# Antibody substitutions against a formylglycine-generating enzyme family protein

The target, from a Gemmataceae bacterium, possibly a single domain: MGNNPSYFSRPGNGKDSVKDIKDEDLKHFPVETVSWDEAQQFIKKLNEKEKGKGYEYRLPGEAEWEYACRGGATSEEECSYHFYFAKPTNDLSSKEANFDGGFPFGKGEKGPYLGRTTKVGSYAPNKLGLYDMHGNVWQWCEDLWEKGGSDRVSRGGCWSGRSGLGTSCRAADRNWYAPANNGDLDFGFRLARVSVR

The starting antibody Fv: VH: QVQLQETGGGLVQPGGSMKISCVTSGFSFSDSWFSWVRQSPGKGLEWVAEILSEYNDATTYYAPSVKGRFTVSRDDSQNMVYLQMNNLRAEDTGIYYCAQFTPARRDREYWGQGTTVTVSS VL: DIVLTQTPLTLPVSPGQRATISCRASQSLIKDGFNYLNWYQQKPGQPPKLLVHAGSKLASGVPARFSGSGSGTDFTLTIHPVEPEDFATYYCQQIVTNIKTFGGGTKLEIK

Backbone model:
């Protein structure tokens, strides 16, 4: 049971959809323990291999990541929660996501700390069928943290006791790190797939 | 802009008490953890105390040299951190720094300019 | 408590040269695959500034001439080339336990 990477596509009139990726090549690329620069190198190689198929891969933008994390929610009320599984909630324990369960959120009970990543399917998916949008690994986004800076955005929280707290896993929580030197055991990424026209 | 400024230092006699403050702005106070670090004249840095966020029950930790005498606290409504120092000794003399970080942002810390506490008769 | 021993205590160097500062811990600083060792720079009259976290990761905004290496109990801060603004005192810190400790410091001086 290896990682099962996924990509984001926007719903609509045929341009994008959000689904788990089942492509054979995507099943074998690493989704964790990477820097932003390393993720970009992988994406470059992937696009060279997939050239001519009518689409390209990239890191998600923050807005795309938030949409996917919130299970496709778009209204102000639906987007008002902190965590998005089958049912949105403001409470989190380590029963629902891979993070340091000593630091839950809201009414979540204290729980175990695994001290490692988990396989896809260890926790419930959200309404879009996406796994681990909360916890497990910080997920790189394309965005710069600040205009004129070099730090890149990461989202979703992680497993590690150094940064993987319940507060870090909130859908709206934003983090940032330097792109070259911060590849670590608690960072990974997901892909966005965009039609080329 | 991130700002931290320590206030309330000064001269105090041995055995006395003093409360110093850290006034903060420009970041999410509610997500932040804080440390107090001191530095004696001509000496190195000494970690003194730490307080976690209210999301983490405002849990506190103390260096053995101050445990039982010092109390760190926070006021999220005012974005302030405090250090109550009781039964002060000459060796408590130094510059006291307030430092901010979040668990998620291990590559970035913010420090104030410090406030001087002098314990002398 | 974890004791951090820094060597040397004073390091005279000329601008343009390599400076190497050692930090040795009384016990391993590895937890869950991470090294819990920071490096700080402190100039006179200023607060400490984080340079390196996790033993080898540069903090935000730190120039590439700084690097951290090592693991477990033995860590090194390297500055190459040394610039005039780098003359300062450098401290290592462990954060592997709830009781944090600093090394004694290394003063980098102009030769």
């Amino acid at each position: 049971m290896g990682n099962n990477p996924s990509y984001f596509s926007r719903p609509g009139n045929g341009k994008d959809s959000v689904k788990d990726i089942k492509d054979e090549d995507l099943k074998h690329f690493p989704v964790e323990t990477v820097s932003w620069d390393e993720a970009q190198q992988f994406i470059k190689k992937l696009n060279e291999k997939e050239k001519g198929k009518g689409y390209e891969y990239r890191l998600p933008g923050e807005a795309e990541w938030e949409y996917a994390c919130r299970g496709g929610a778009t209204s102000e009320e639906e987007c008002s929660y902190h965590f998005y599984f089958a049912k949105p909630t403001n409470d989190l324990s380590s029963k629902e996501a891979n993070f340091d369960g000593g630091f839950p959120f809201g009414k979540g009970e204290k729980g175990p700390y695994l001290g490692r990543t988990t396989k896809v399917g260890s926790y419930a998916p959200n309404k879009l069928g996406l796994y681990d949008m909360h916890g497990n690994v910080w997920q790189w986004c394309e965005d710069l943290w600040e205009k004129g800076g070099s730090d890149r955005v990461s989202r979703g929280g992680c497993w590690s006791g150094r940064s993987g707290l319940g507060t870090s896993c909130r859908a709206a929580d934003r983090n940032w790190y330097a792109p070259a030197n911060n590849g670590d055991l608690d960072f990974g990424f997901r892909l966005a797939r965009v039609s080329v026209r | 802009q991130v700002q931290l400024q320590e206030t309330g230092g000064g001269l105090v006699q041995p055995g006395g008490s003093m409360k110093i403050s850290c006034v903060t702005s420009g970041f999410s106070f509610s997500d932040s953890w804080f440390s107090w670090v001191r530095q004696s004249p001509g000496k190195g840095l000494e970690w003194v105390a730490e307080i976690l966020s209210e999301y983490n029950d405002a849990t506190t930790y103390y260096a053995p040299s101050v445990k039982g005498r010092f109390t760190v606290s926070r006021d999220d409504s005012q974005n302030m951190v405090y250090l109550q120092m009781n039964n002060l000794r000459a060796e408590d003399t130094g510059i006291y720094y307030c430092a901010q970080f979040t668990p998620a942002r291990r590559d970035r810390e913010y420090w104030g300019q410090g406030t001087t506490v002098t314990v002398s008769s | 408590d974890i004791v951090l021993t820094q060597t040397p205590l004073t390091l005279p160097v000329s601008p343009g040269q390599r400076a190497t500062i050692s930090c040795r811990a009384s016990q391993s600083l590895i937890k869950d695959g991470f090294n819990y060792l920071n490096w700080y720079q402190q100039k006179p009259g200023q607060p400490p500034k984080l340079l390196v976290h996790a033993g080898s990761k540069l903090a935000s905004g730190v120039p590439a001439r700084f690097s951290g290496s090592g693991s477990g109990t033995d860590f090194t801060l390297t500055i190459h080339p040394v610039e005039p603004e780098d003359f300062a005192t450098y401290y290592c810190q462990q954060i592997v336990t709830n009781i944090k400790t600093f090394g004694g410091g290394t003063k980098l001086e102009i030769k």

The site is mostly loops, bearing aromatics (F103, F105, Y113, W159), L165 and charged residues (R162, R170, D184, D186), beside a strand carrying N175, W176 and Y177. Antibody residues are marked heavy or light and numbered sequentially along each chain; unmarked residues are the target's.

All structures and changes in binding here come from computation, not experiment. Each mutant is built on and compared with the incumbent, the best design so far.

## 1. Heavy R105Y with light D32E, K57R and S60P

What follows from changing both chains together? Heavy R105 rests on W176, light D32 hydrogen-bonds to Y113, and light K57 and S60 graze N181–D184 and D151, respectively.

Result: The mutant ranks far lower. Its placement is too uncertain to read contacts or blame any one substitution.

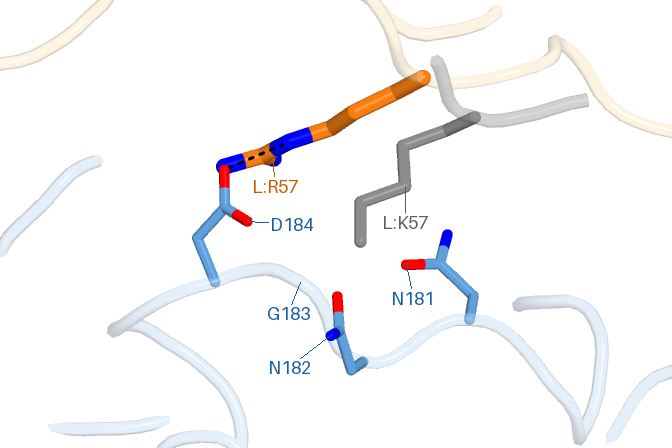
Light K57R near N181–D184, with the old side chain gray, the new orange and target residues blue. Throughout, dashed lines are the polar contacts of just the one model drawn; the description keeps to bonds found in a majority of the models.

## 2. Heavy D107G

Does it matter if this CDR-H3 aspartate, which lies against Y177, loses its side chain?

Result: Predicted affinity is about unchanged. Glycine only brushes W176, but new contacts, including light H53 against Y177, may compensate.

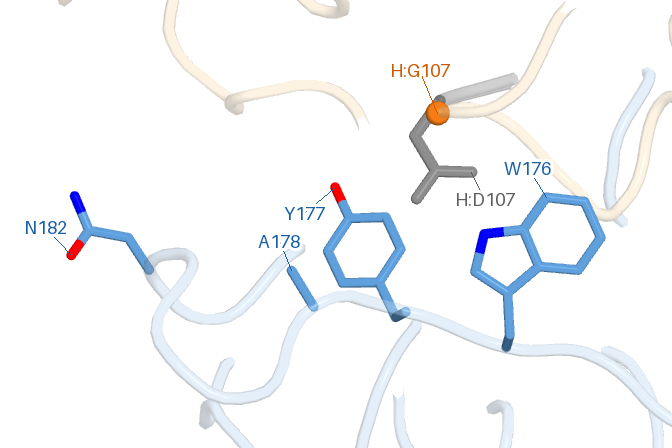
Heavy D107G near W176 and Y177.

## 3. Heavy A104G

What does glycine do here in CDR-H3, where alanine touches W138 and its backbone hydrogen-bonds to N175 and Y177?

Result: Predicted affinity rises, making this the incumbent. Glycine keeps the N175 bond and forms a backbone-to-backbone hydrogen bond with R162, which heavy W33 and F101 now also contact. Losing the methyl probably lets the loop settle against R162.

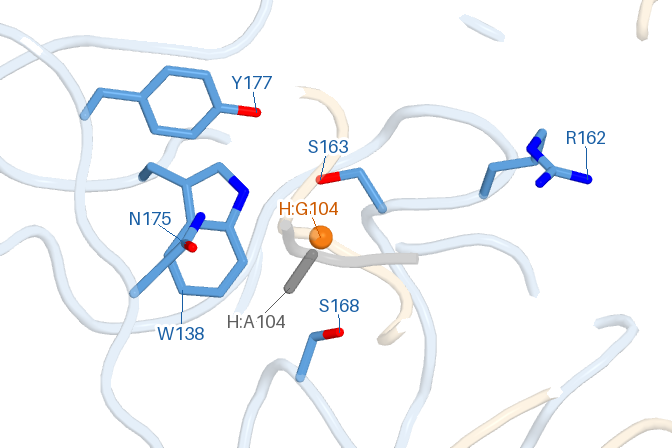
Heavy A104G amid W138, R162, N175 and Y177.

## 4. Heavy L52I

How does isoleucine compare with this CDR-H2 leucine, which leans on F103?

Result: Predicted binding is stronger, and the substitution is kept. Isoleucine still meets F103, now joined by heavy W33, while heavy N56 hydrogen-bonds to the P104 backbone and heavy R105 to N175. The different branching may seat its neighbours better.

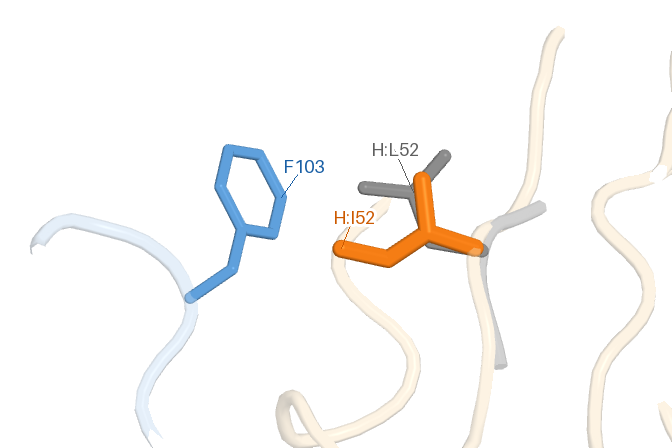
Heavy L52I beside F103.

## 5. Light D32N

What happens without the charge on this CDR-L1 aspartate, which hydrogen-bonds to Y113 and touches Y113, G115 and W159?

Result: The ranking holds about level, and the incumbent stays. Asparagine preserves the hydrogen bond, suggesting the charge is dispensable.

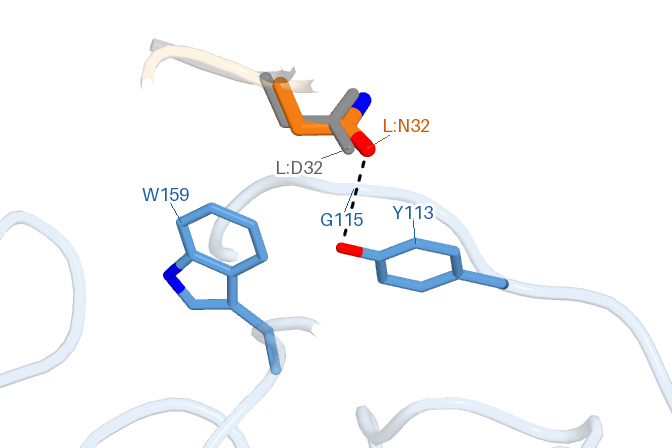
Light D32N with Y113, G115 and W159.

## 6. Heavy T102Q

Does a longer polar side chain matter at a CDR-H3 position with no lasting target contact?

Result: Predicted binding is much the same, so threonine stays. Glutamine finds no steady partner either, and heavy W33 loses its R162 contact without evident cost.

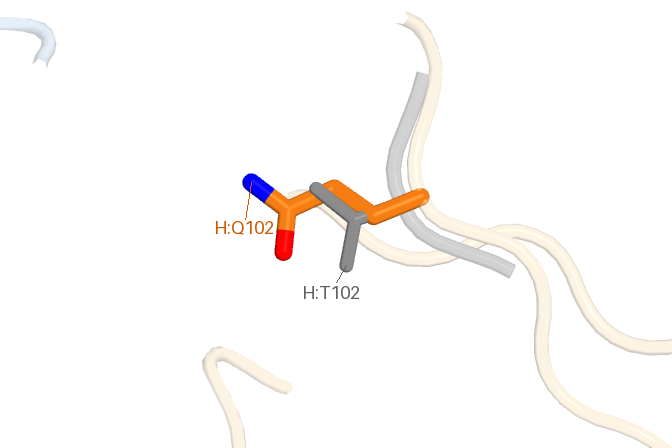
Heavy T102Q, with no target residue near enough to draw.

## 7. Heavy Y55L and F101Y with light D32R and L58Y

How do these fare together? Heavy Y55 lies on F105 and T167, heavy F101 on R162; light D32 bonds to Y113, and light L58 skims N181.

Result: Predicted affinity falls steeply. Heavy L55 loses F105 and light R32 loses the Y113 hydrogen bond, though it and heavy Y101 gain bonds to the target's backbone. Either loss could contribute, but neither is isolated.

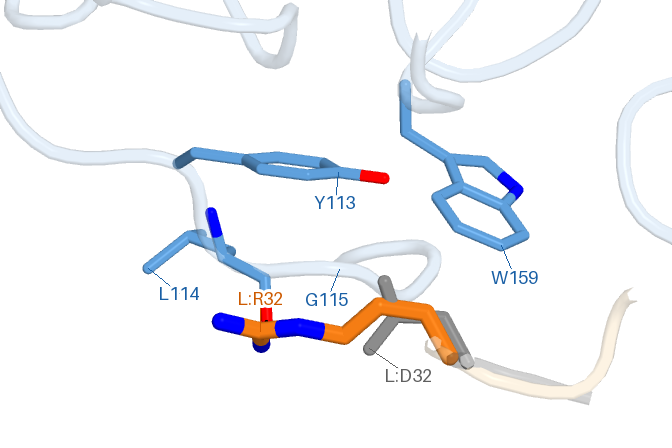
Light D32R near Y113, L114, G115 and W159.

## 8. Heavy T102Q and D107Q with light D32N and A54V

What if two earlier substitutions return with two new ones? Heavy D107 touches Y177 and light D32 bonds to Y113; heavy T102 and light A54 have no steady partners.

Result: The mutant ranks higher, and the whole set carries forward. Heavy Q107 hydrogen-bonds to N175 and the W176 backbone while lying against W176 and Y177. Light V54 grazes D184, light K57 meets D184, and light S60 bonds to W176, though heavy R108 loses its D151 salt bridge. Glutamine's reach along the strand is a plausible cause, but heavy D107Q is never tested alone.

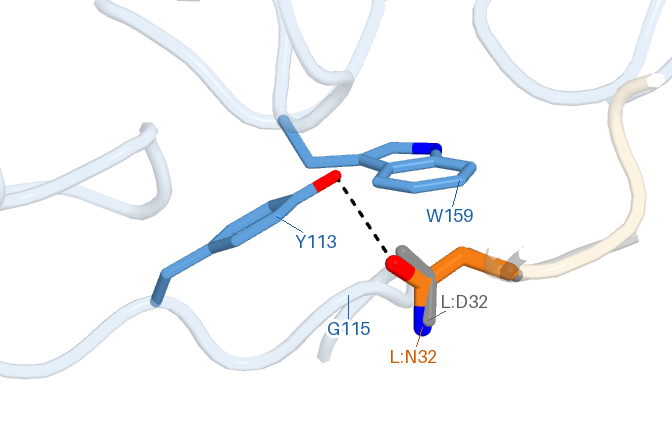
Light D32N beside Y113, G115 and W159.

## 9. Heavy P103T

What happens when threonine replaces the CDR-H3 proline resting on L165?

Result: Predicted binding is much weaker. Threonine still touches L165, but heavy W33, F101 and G104 lose their hold on R162. Proline's rigidity probably maintains the loop shape they need.

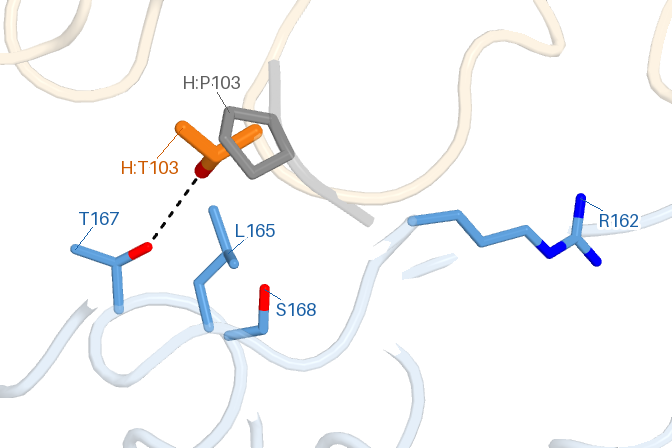
Heavy P103T near R162, L165 and T167.

## 10. Light N32I

How does a hydrophobic residue compare with the asparagine bonded to Y113?

Result: Predicted affinity falls. Isoleucine contacts Y113, G115 and W159, but its side chain cannot hydrogen-bond, which likely explains the drop.

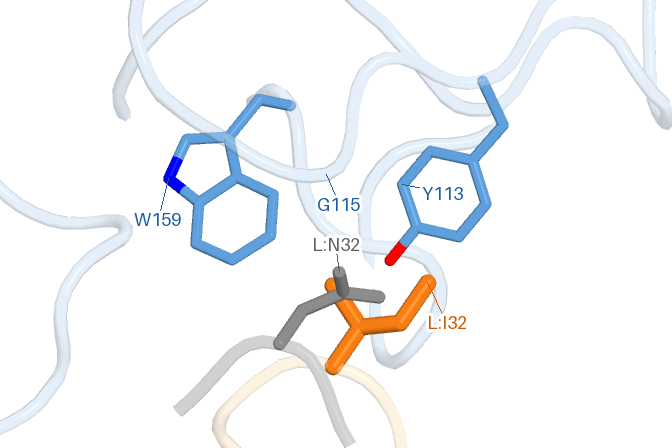
Light N32I with Y113, G115 and W159.

## 11. Light L58I

Does branching matter at this CDR-L2 leucine, which only skims N181?

Result: The ranking hardly moves, and leucine stays. Isoleucine makes the same glancing contact, consistent with a peripheral position.

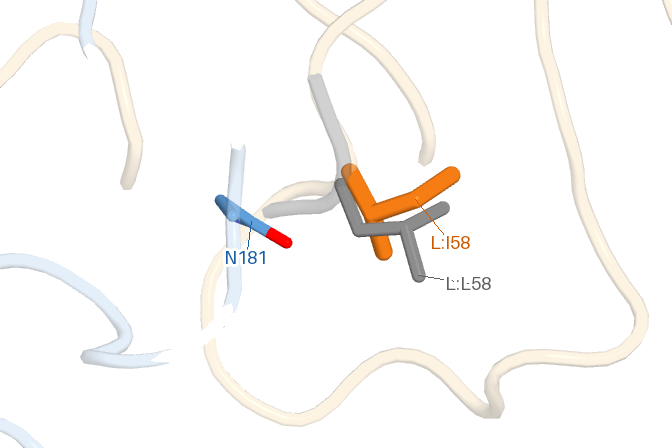
Light L58I near N181.

## 12. Light K57Y

What does an aromatic ring do in place of the CDR-L2 lysine against D184?

Result: The mutant ranks much lower. Tyrosine touches R162, N181 and D184, while the heavy W33, F101 and G104 contacts with R162 disappear. The ring may draw R162 toward the light chain, and it removes a positive charge beside an aspartate.

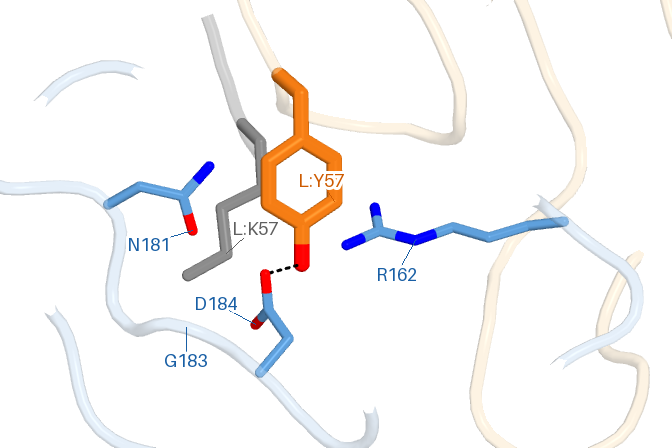
Light K57Y among R162, N181 and D184.

## 13. Heavy R108L

How does leucine fare in place of this CDR-H3 arginine lying on W176?

Result: Predicted affinity falls sharply. Leucine makes no lasting contact, and the same hold on R162 is lost. Arginine's long side chain may brace the loop against the tryptophan.

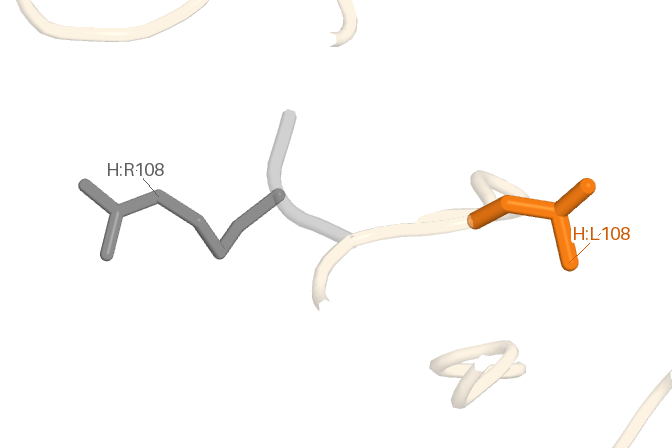
Heavy R108L, with the old binder laid onto the new pose and no target residue near enough to draw.

## 14. Light F34H

What changes with histidine at this CDR-L1 position, where phenylalanine touches W159, S160 and D184–D186?

Result: Predicted binding is far weaker. Histidine keeps W159 and hydrogen-bonds to S160 but leaves D184–D186, and heavy W33, F101 and G104 again release R162. The smaller, more polar ring probably fills this space poorly.

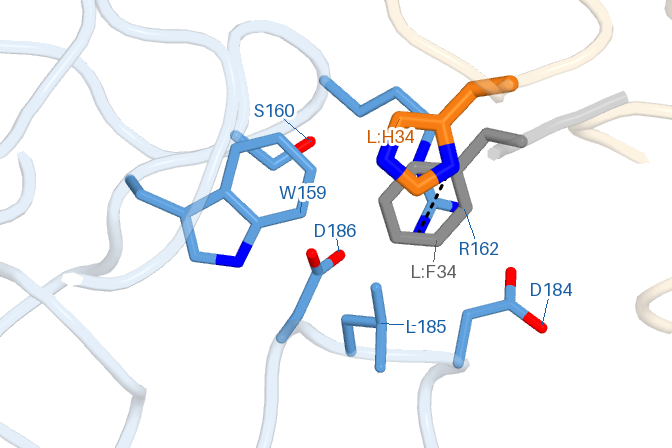
Light F34H among W159, S160 and D184–D186.

## 15. Light S60R

What does arginine do in place of the CDR-L2 serine that hydrogen-bonds to W176?

Result: The mutant ranks far below the incumbent. Arginine forms salt bridges with E146 and D151, yet the W176 hydrogen bond and the same R162 contacts vanish. Accommodating its bulk may shift the antibody.

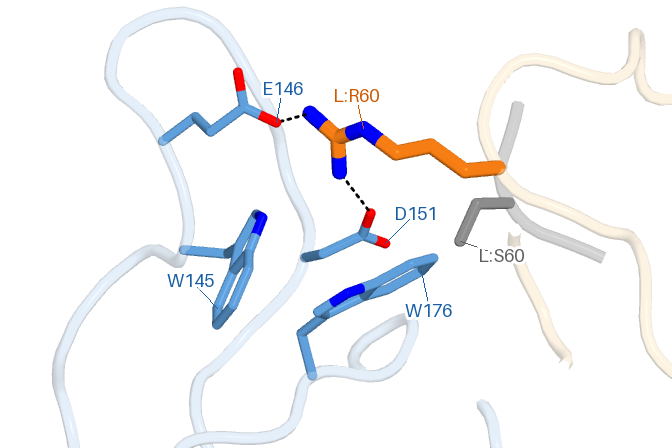
Light S60R near E146, D151 and W176.

## 16. Heavy D31I and R105K with light N32W and G33D

How does this combination behave? Heavy D31 forms a salt bridge with R170, heavy R105 engages the R174 backbone and W176, light N32 bonds to Y113, and light G33 brushes L185.

Result: Predicted affinity falls a long way. Heavy K105 gains a salt bridge with D173, but the R170 bridge and Y113 hydrogen bond go, and heavy W33 and F101 leave R162. The individual effects cannot be separated.

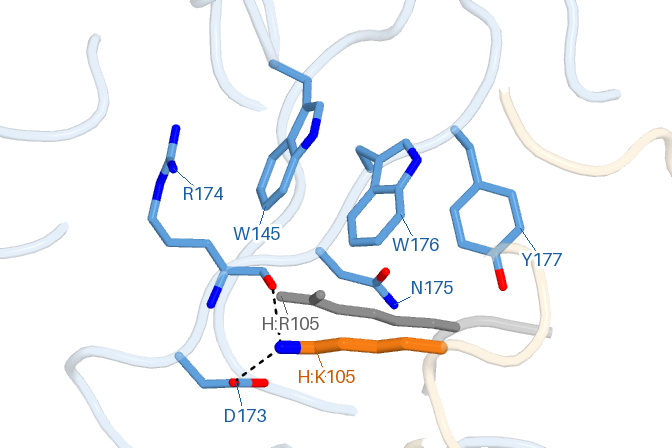
Heavy R105K near D173, R174 and W176.

## What this target wants

The best design is mutant 8, which ranks far above the start and has a confidently predicted interface. It carries heavy L52I, T102Q, A104G and D107Q with light D32N and A54V.

Its sequence: VH: QVQLQETGGGLVQPGGSMKISCVTSGFSFSDSWFSWVRQSPGKGLEWVAEIISEYNDATTYYAPSVKGRFTVSRDDSQNMVYLQMNNLRAEDTGIYYCAQFQPGRRQREYWGQGTTVTVSS VL: DIVLTQTPLTLPVSPGQRATISCRASQSLIKNGFNYLNWYQQKPGQPPKLLVHVGSKLASGVPARFSGSGSGTDFTLTIHPVEPEDFATYYCQQIVTNIKTFGGGTKLEIK

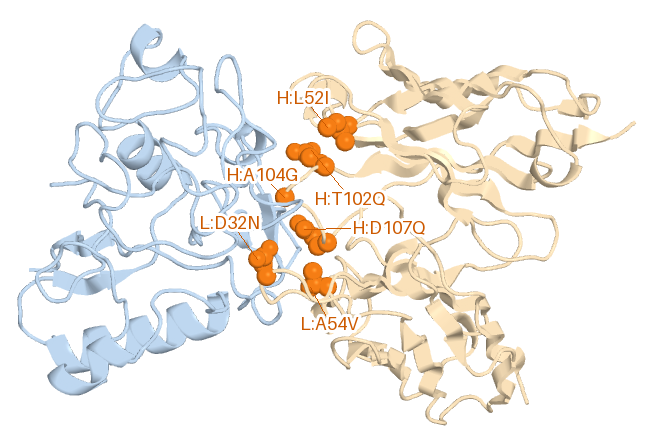
The final complex, target pale blue and antibody pale orange, with side chains differing from the start as orange spheres.

The predictions favor enclosing R162 with the heavy W33 and F101 rings, a salt bridge from heavy E50 and the backbone of heavy G104, with proline at heavy 103. They favor isoleucine at heavy 52 against F103 and arginine at heavy 108 on W176. Heavy Q107 along the strand, heavy Y55 on F105 and heavy D31 opposite R170 also look useful, though their separate contributions are untested.

On the light chain, the predictions favor a short hydrogen-bonding residue at 32 for Y113, phenylalanine at 34, lysine at 57 and serine at 60. Heavy 102 and light 58 tolerate the modest changes tried singly.

They disfavor an aromatic at light 57, bulk at light 60 and trading away the Y113 hydrogen bond. Above all, new contacts elsewhere do not appear to repay the loss of the heavy chain's hold on R162.